# Antibody variants against a helical surface of NusA

The antibody Fv covers a mostly helical surface of NusA, a probable transcription termination protein from Halococcus morrhuae. One helix near the N-terminus mixes leucines and an alanine with acidic and basic side chains. A later helical segment and its adjoining loop add an arginine, a leucine and an aspartate.

Target sequence: MRVTLSDTALRHIALFEDVTGASAVDCLVDDDRVCFLVATGEMSDAIGPDGTTVEQVEERLDKRVSLVENADTAELFVANALAPAVVHNVTISENASTVAYAEVDRADTGVAIGRDGETIETARRLAERQFDIDDIELA

Starting Fv: VH: EVQLVQSGAEVKKPGSSVKVSCKASGYTFSRYNIGWVRQAPGQGLEWMGYIIPSIGRTQYAQKFQGRVTITADESTTTAYMELSGLTSDDTAVYYCARERYGSGFDYWGQGTTVTVSS VL: EIVLTQSPDFQSVTPKEKVTITCRASQRINTYLHWYQQKPDQPPKLLIKYAWKSISGVPSRFSGSGSGTDFTLTINGLEAEDAGTYYCQQSYEEPSTFGPGTKVDIK

The predicted pose of the binder on its target:
Amino acid sequence: MRVTLSDTALRHIALFEDVTGASAVDCLVDDDRVCFLVATGEMSDAIGPDGTTVEQVEERLDKRVSLVENADTAELFVANALAPAVVHNVTISENASTVAYAEVDRADTGVAIGRDGETIETARRLAERQFDIDDIELA
Amino acid sequence: EVQLVQSGAEVKKPGSSVKVSCKASGYTFSRYNIGWVRQAPGQGLEWMGYIIPSIGRTQYAQKFQGRVTITADESTTTAYMELSGLTSDDTAVYYCARERYGSGFDYWGQGTTVTVSS
Amino acid sequence: EIVLTQSPDFQSVTPKEKVTITCRASQRINTYLHWYQQKPDQPPKLLIKYAWKSISGVPSRFSGSGSGTDFTLTINGLEAEDAGTYYCQQSYEEPSTFGPGTKVDIK
Repeated sequence: MRVTLSDTALRHIALFEDVTGASAVDCLVDDDRVCFLVATGEMSDAIGPDGTTVEQVEERLDKRVSLVENADTAELFVANALAPAVVHNVTISENASTVAYAEVDRADTGVAIGRDGETIETARRLAERQFDIDDIELA
Repeated sequence: EVQLVQSGAEVKKPGSSVKVSCKASGYTFSRYNIGWVRQAPGQGLEWMGYIIPSIGRTQYAQKFQGRVTITADESTTTAYMELSGLTSDDTAVYYCARERYGSGFDYWGQGTTVTVSS
Repeated sequence: EIVLTQSPDFQSVTPKEKVTITCRASQRINTYLHWYQQKPDQPPKLLIKYAWKSISGVPSRFSGSGSGTDFTLTINGLEAEDAGTYYCQQSYEEPSTFGPGTKVDIK
């Protein structure tokens, strides 16, 4: 309830929920892509059989769509935001700033970063919005 | 059953105000926006604005900015539209309708006829 | 402000015929376009949302298509009860706007 949504984000969430039947609690809107923070336990509804449901959303928005599953704790949230990278552990440090240290499987560092850094950047934005986390570091 | 029930017809003098109520039932009031649309006799539909009841945020069409006030009371599940400075051009049927933000108005009130005459 | 135009303004149609109504937006609105039917002395009724999505309780003869700026409502096999005025509405940006309407009468 502390996240402010733009009018564009609200419109995209409404369309997402109508197409998928899943709920979104946040939405990041960029020029070429949209990321939905999907309610816990609803990722399969959002994705649909062989990804066909999320593909419908992409078609209707004319943008690439990514999905992150919401979580009740900051540690699980960060791990979910870096999926499908395997995350072994997340430690939250609260000193001058709040930093999440994600221990990612060595084979998955590239996956956690994503194309042009999109995965890690998206994870950072969502973690800041949802948990006031200032940064995510891969360990 | 979703219902939006509006207050009754009104006859108003130029320069006065009108306040139309819209009582919602049959759904979780805070999960939907309430929009207001009017229709002058023999004319098309004209969007006036809406309210997000859970946070009280409103948006108004520029034409009505400064004359319209849309409010909602969650405890009575009732929305209100007040239009001030009435002229004969404001004679119309006024509808409330619900939507999920930009998803289309799926349920409408029965309409409230407002007649502005001297 | 996004202007919607509709064509035709008026159709007189015999039952069972196919009716096509078009709506054109002054700028791209992706699929944020909705269709309504209004019968005399009644509020509008939502038929199609997001250009294509059917509404529960609306007969299957009503369908919608289009994306971007050009949209079509199709009534495949007009029934006498379908007489009325049809409006398109965009919700892509505020202020939301309606088309001027298309009146459909029964011959």

All structures here are computed, and every binding outcome is a prediction drawn from them rather than a measurement. Antibody residues carry HC (heavy chain) or LC (light chain) and are numbered sequentially along each chain. Residues without a prefix belong to NusA.

## 1. HC I55L and LC N30G

HC Ile55, in CDR-H2, has no steady target contact, while LC Asn30, in CDR-L1, only grazes Arg60 and Leu61. The predicted effect of the pair on binding is strongly positive, and both are carried forward.

HC Leu55 brushes Leu10, and LC Gly30 lies lightly against Arg60, Leu61 and Asp62. Elsewhere, HC Tyr50 and HC Gln59 gain hydrogen bonds to Asp7, and HC Arg57 gains one to the Leu5 backbone. LC Tyr50 loses its hydrogen bond to Asp18, and LC Glu94 its packing against Arg11. The Fv may be settling into a better position, but neither substitution can be credited alone.

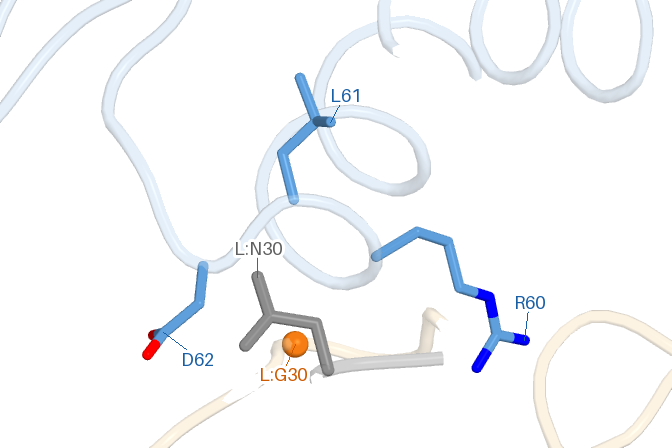
LC N30G beside Arg60, Leu61 and Asp62, with the old side chain in gray, the new residue in orange and target residues in blue. In every panel, a dashed line is a polar contact in that particular model; the text counts only contacts that most of the models share.

## 2. HC Y101W

HC Tyr101, in CDR-H3, rests against Leu10, Arg11 and Ala14. Comparing HC Y101W with the running best, predicted binding gives a large advantage to the running best.

Tryptophan keeps Leu10 and Arg11 but trades Ala14 for Asp7. Meanwhile, Asp18 loses its salt bridge with LC Lys49 and its packing with LC Tyr50. The larger ring probably shifts the Fv enough to loosen those light-chain contacts.

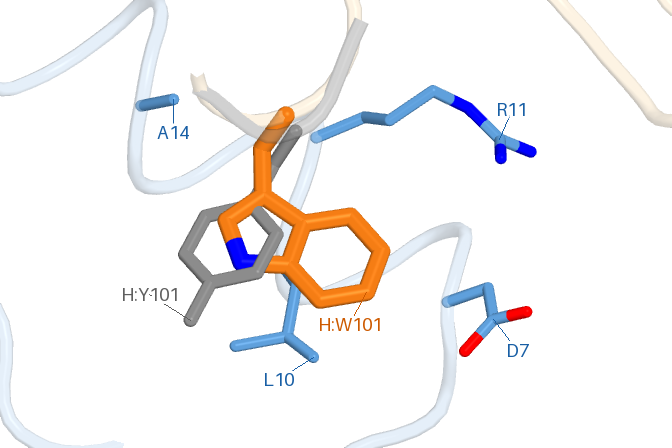
HC Y101W with target Asp7, Leu10, Arg11 and Ala14.

## 3. LC S96H

LC Ser96, in CDR-L3, makes no consistent contact with NusA. The LC S96H variant is predicted to bind about as well as the running best and is not kept.

Histidine only just reaches Arg11, probably too lightly to matter. LC Tyr50 gains a hydrogen bond to the Leu15 backbone, while LC Lys53 stops packing against Asp18.

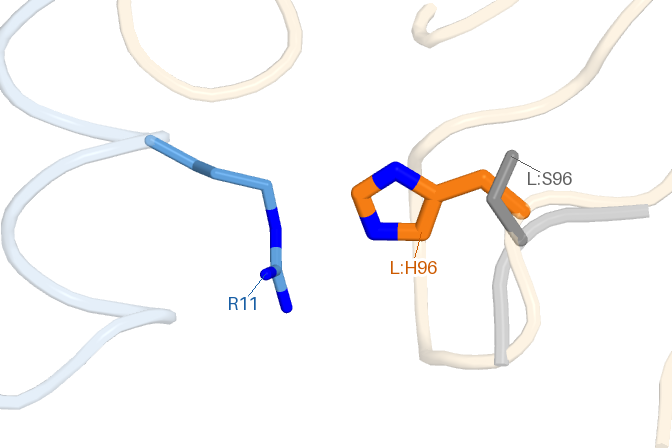
LC S96H next to target Arg11.

## 4. LC S96Y

The same serine, out of steady reach of the target, now becomes tyrosine. This variant is expected to associate with NusA more readily and becomes the running best.

LC Tyr96 packs against Arg11, with no other contact changing. Aromatic rings make good partners for arginine, and tyrosine plausibly spans a gap that serine leaves open and histidine hardly closes.

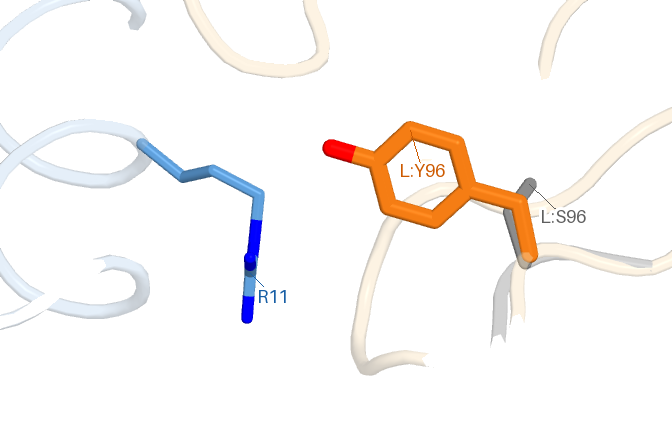
LC S96Y next to target Arg11.

## 5. HC Y101M and LC T31D

HC Tyr101 covers Leu10, Arg11 and Ala14. LC Thr31, in CDR-L1, packs against Arg60 and hydrogen-bonds to its backbone through both main chain and side chain. The computed effect of the pair on binding is strongly negative, so both are dropped.

The modelled complex has no reliable pose, leaving no new contacts to interpret. This design alone cannot apportion the loss between the substitutions.

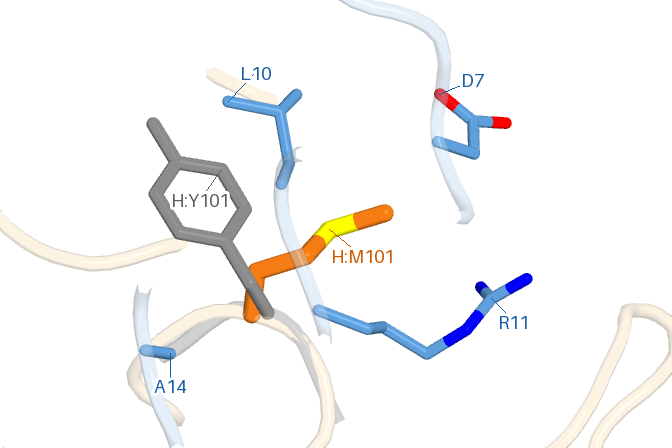
HC Y101M with target Asp7, Leu10, Arg11 and Ala14.

## 6. LC T31W

Tryptophan replaces LC Thr31, which sits backbone to backbone with Arg60. In predicted binding, the advantage goes to the running best by a wide margin.

Again the Fv cannot be placed with confidence. A reasonable inference is that such a close approach between main chains leaves too little room for an indole ring.

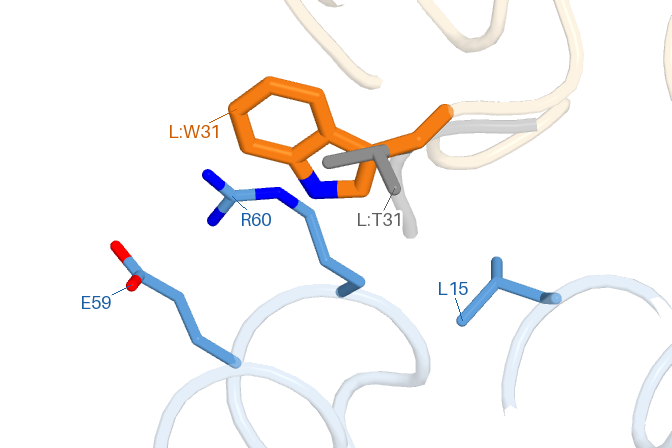
LC T31W with target Leu15, Glu59 and Arg60.

## 7. LC T31D

Aspartate now replaces LC Thr31 against Arg60, with HC Tyr101 left intact. The variant is predicted to be a much weaker binder than the running best and is set aside.

LC Asp31 keeps the main-chain hydrogen bond and packing with Arg60, but not the side-chain bond. LC Tyr32 loses its packing against Arg11, LC Tyr50 shifts from Asp18 to Arg60, and LC Lys53 comes near the like-charged Arg60. A carboxylate may be costly to bury here, even beside an arginine. Since this substitution alone produces a large loss, design 5 says little about methionine.

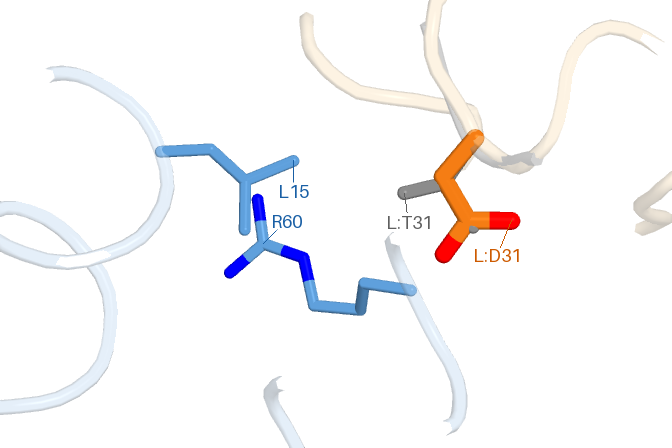
LC T31D with target Leu15 and Arg60.

## 8. HC R100Y and LC T31S

HC Arg100, in CDR-H3, forms a salt bridge with Glu17, and LC Thr31 holds Arg60. The double variant is modelled as associating more readily than the running best, and both substitutions are carried forward.

HC Tyr100 gives up the salt bridge and lies against Ala14, which HC Tyr101 releases. LC Ser31 retains the main-chain bond and packing with Arg60, though not the side-chain bond. A ring may suit the nonpolar spot at Ala14, and serine is small and uncharged like threonine, but their contributions cannot be separated.

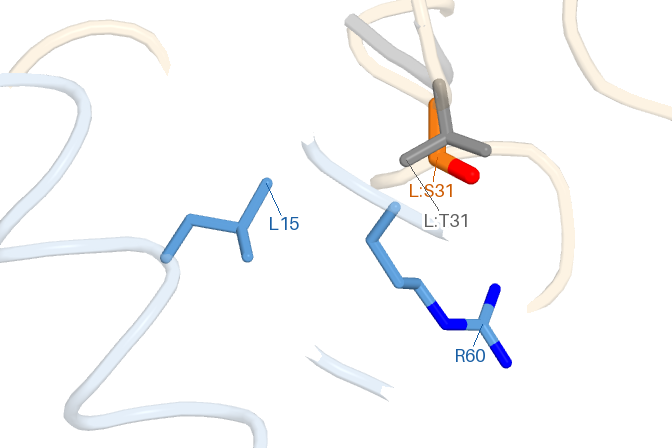
LC T31S with target Leu15 and Arg60.

## 9. LC E94Y

LC Glu94, in CDR-L3, forms a salt bridge with Arg11 but also sits near the like-charged Asp7. The predicted effect of LC E94Y on binding is negative, so glutamate stays.

Tyrosine touches both target residues and hydrogen-bonds to Arg11. However, HC Tyr101 and LC Tyr32 lose their packing against Arg11, as does HC Gln59 against Asp7. Losing the salt bridge and disturbing these neighbors likely outweighs the relief of charge repulsion.

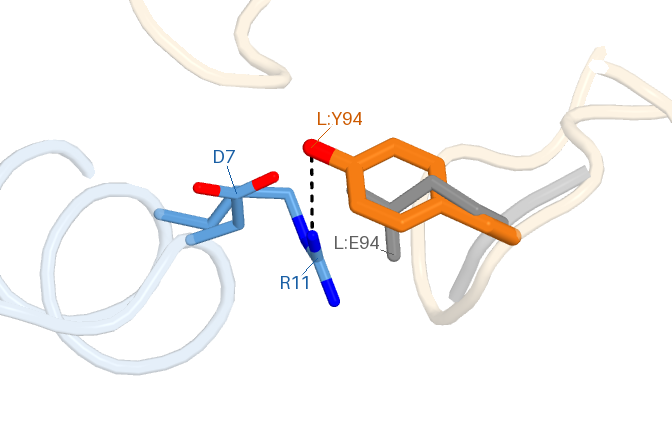
LC E94Y with target Asp7 and Arg11.

## 10. LC W52S

LC Trp52, in CDR-L2, leans on Arg60. LC W52S versus the running best is a predicted tie in binding, and the substitution is not kept.

Serine hydrogen-bonds to Arg60, as does the LC Tyr50 backbone. Packing is lost between HC Gln59 and Asp7, and between LC Lys53 and Asp18. The polar contacts seem roughly to compensate, suggesting that the large ring is dispensable.

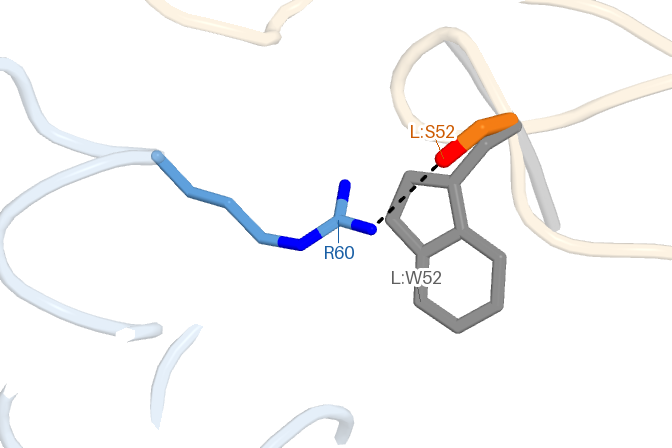
LC W52S beside target Arg60.

## 11. LC W52D

The same tryptophan against Arg60 is changed to aspartate. The LC W52D variant is predicted to be a stronger binder and becomes the running best.

LC Asp52 forms a salt bridge with Arg60, and the LC Tyr50 backbone again bonds to that arginine, although the positive LC Lys53 is now close to it too. Because the serine variant gains the same backbone bond and only ties, the complementary charge is the likely benefit. Compare design 7, where aspartate beside the same arginine forms no salt bridge.

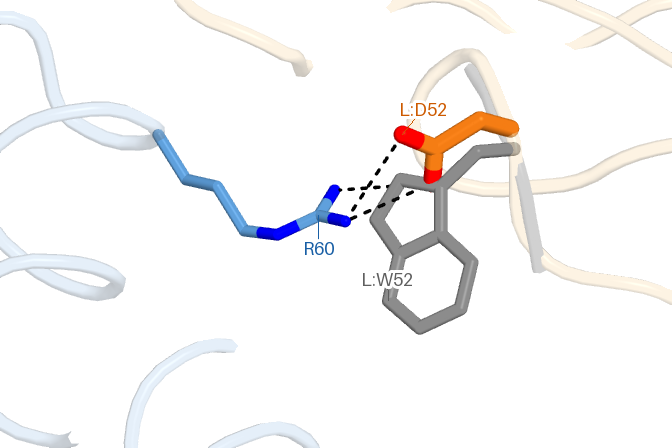
LC W52D beside target Arg60.

## 12. LC K53L

LC Lys53, in CDR-L2, packs and pairs its charge with Asp18 while sitting near Arg60. The leucine variant is expected to associate about as readily as the running best, so lysine remains.

Leucine rests against Arg60, and HC Tyr50 gains a hydrogen bond to Arg11. Removing an attraction and a repulsion together probably leaves little net change.

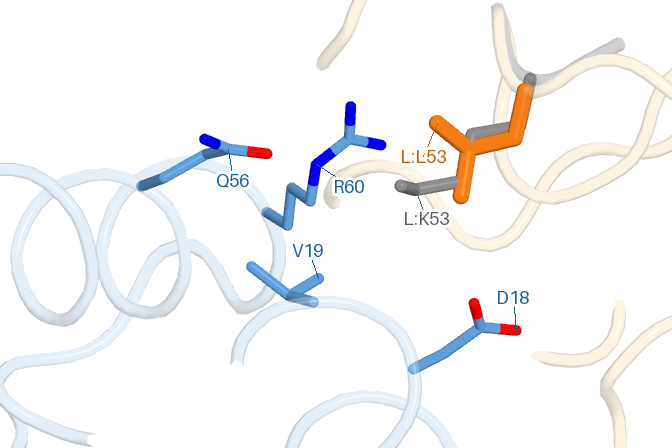
LC K53L with target Asp18, Val19, Gln56 and Arg60.

## 13. HC R57K and HC Y101S

HC Arg57, in CDR-H2, makes a salt bridge with Asp7 and a hydrogen bond to the Leu5 backbone. HC Tyr101 covers Leu10 and Arg11. The computed effect of the pair on binding is negative, and neither is kept.

Lysine packs against Asp7 and preserves the salt bridge but misses Leu5, while serine reaches only Leu10. HC Tyr50 stops packing against Asp7, though HC Tyr100 gains a hydrogen bond to Glu17 and LC Lys53 packs against Arg60. Either substitution, or both, could explain the loss.

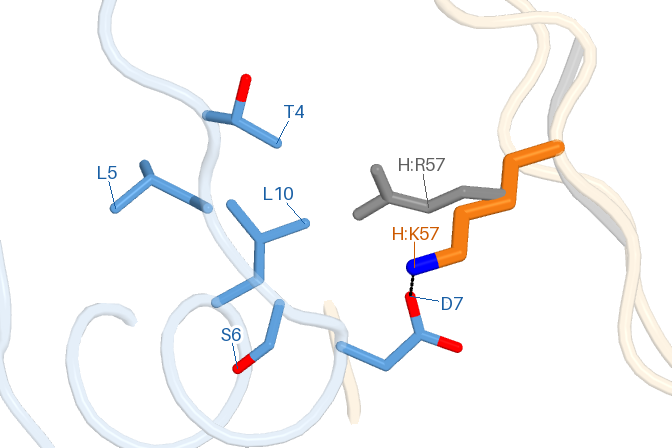
HC R57K with target Thr4, Leu5, Ser6, Asp7 and Leu10.

## 14. HC G102D

HC Gly102, in CDR-H3, makes only glancing contact with Arg11. Against HC G102D, the running best holds a large advantage in predicted binding, and glycine stays.

No dependable pose emerges, so contacts cannot explain the result. The loop may need glycine's flexibility, or there may be no space for a side chain.

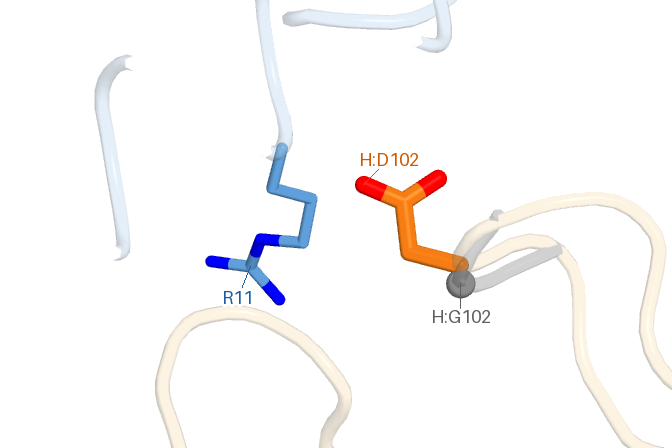
HC G102D near target Arg11, with the previous binder laid onto the new pose.

## The overall best and what the predictions favor

Design 11 ranks highest, with a confidently modelled interface and far better predicted binding than the start. It carries HC I55L and R100Y, together with LC N30G, T31S, W52D and S96Y.

Final Fv: VH: EVQLVQSGAEVKKPGSSVKVSCKASGYTFSRYNIGWVRQAPGQGLEWMGYIIPSLGRTQYAQKFQGRVTITADESTTTAYMELSGLTSDDTAVYYCAREYYGSGFDYWGQGTTVTVSS VL: EIVLTQSPDFQSVTPKEKVTITCRASQRIGSYLHWYQQKPDQPPKLLIKYADKSISGVPSRFSGSGSGTDFTLTINGLEAEDAGTYYCQQSYEEPYTFGPGTKVDIK

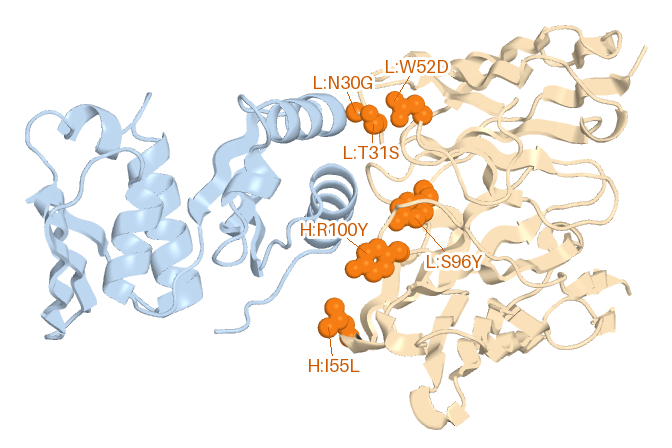
The final complex, with NusA in pale blue, the Fv in pale orange and side chains that differ from the start as orange spheres.

The predictions favor an interface built around two target arginines. Arg11 is best served by tyrosines at HC 101, LC 32 and LC 96, a glutamate at LC 94, and backbone hydrogen bonds from CDR-L3. Arg60 favors an aspartate at LC 52 and a small, uncharged residue at LC 31 that lets the main chains meet.

Around these, the favored design gives the target's acids polar or basic partners: HC Tyr50, HC Arg57 and HC Gln59 for Asp7, LC Lys49 and the replaceable LC Lys53 for Asp18, and LC Arg28 for Asp62. HC Tyr100 and LC Tyr50 cover the nonpolar Ala14 and Leu15.

The predictions disfavor bulk or negative charge at LC 31, tryptophan at HC 101, tyrosine at LC 94 and aspartate at HC 102. A nearby arginine is not enough to justify adding an acid: the one that improves predicted binding is placed where it can form a salt bridge.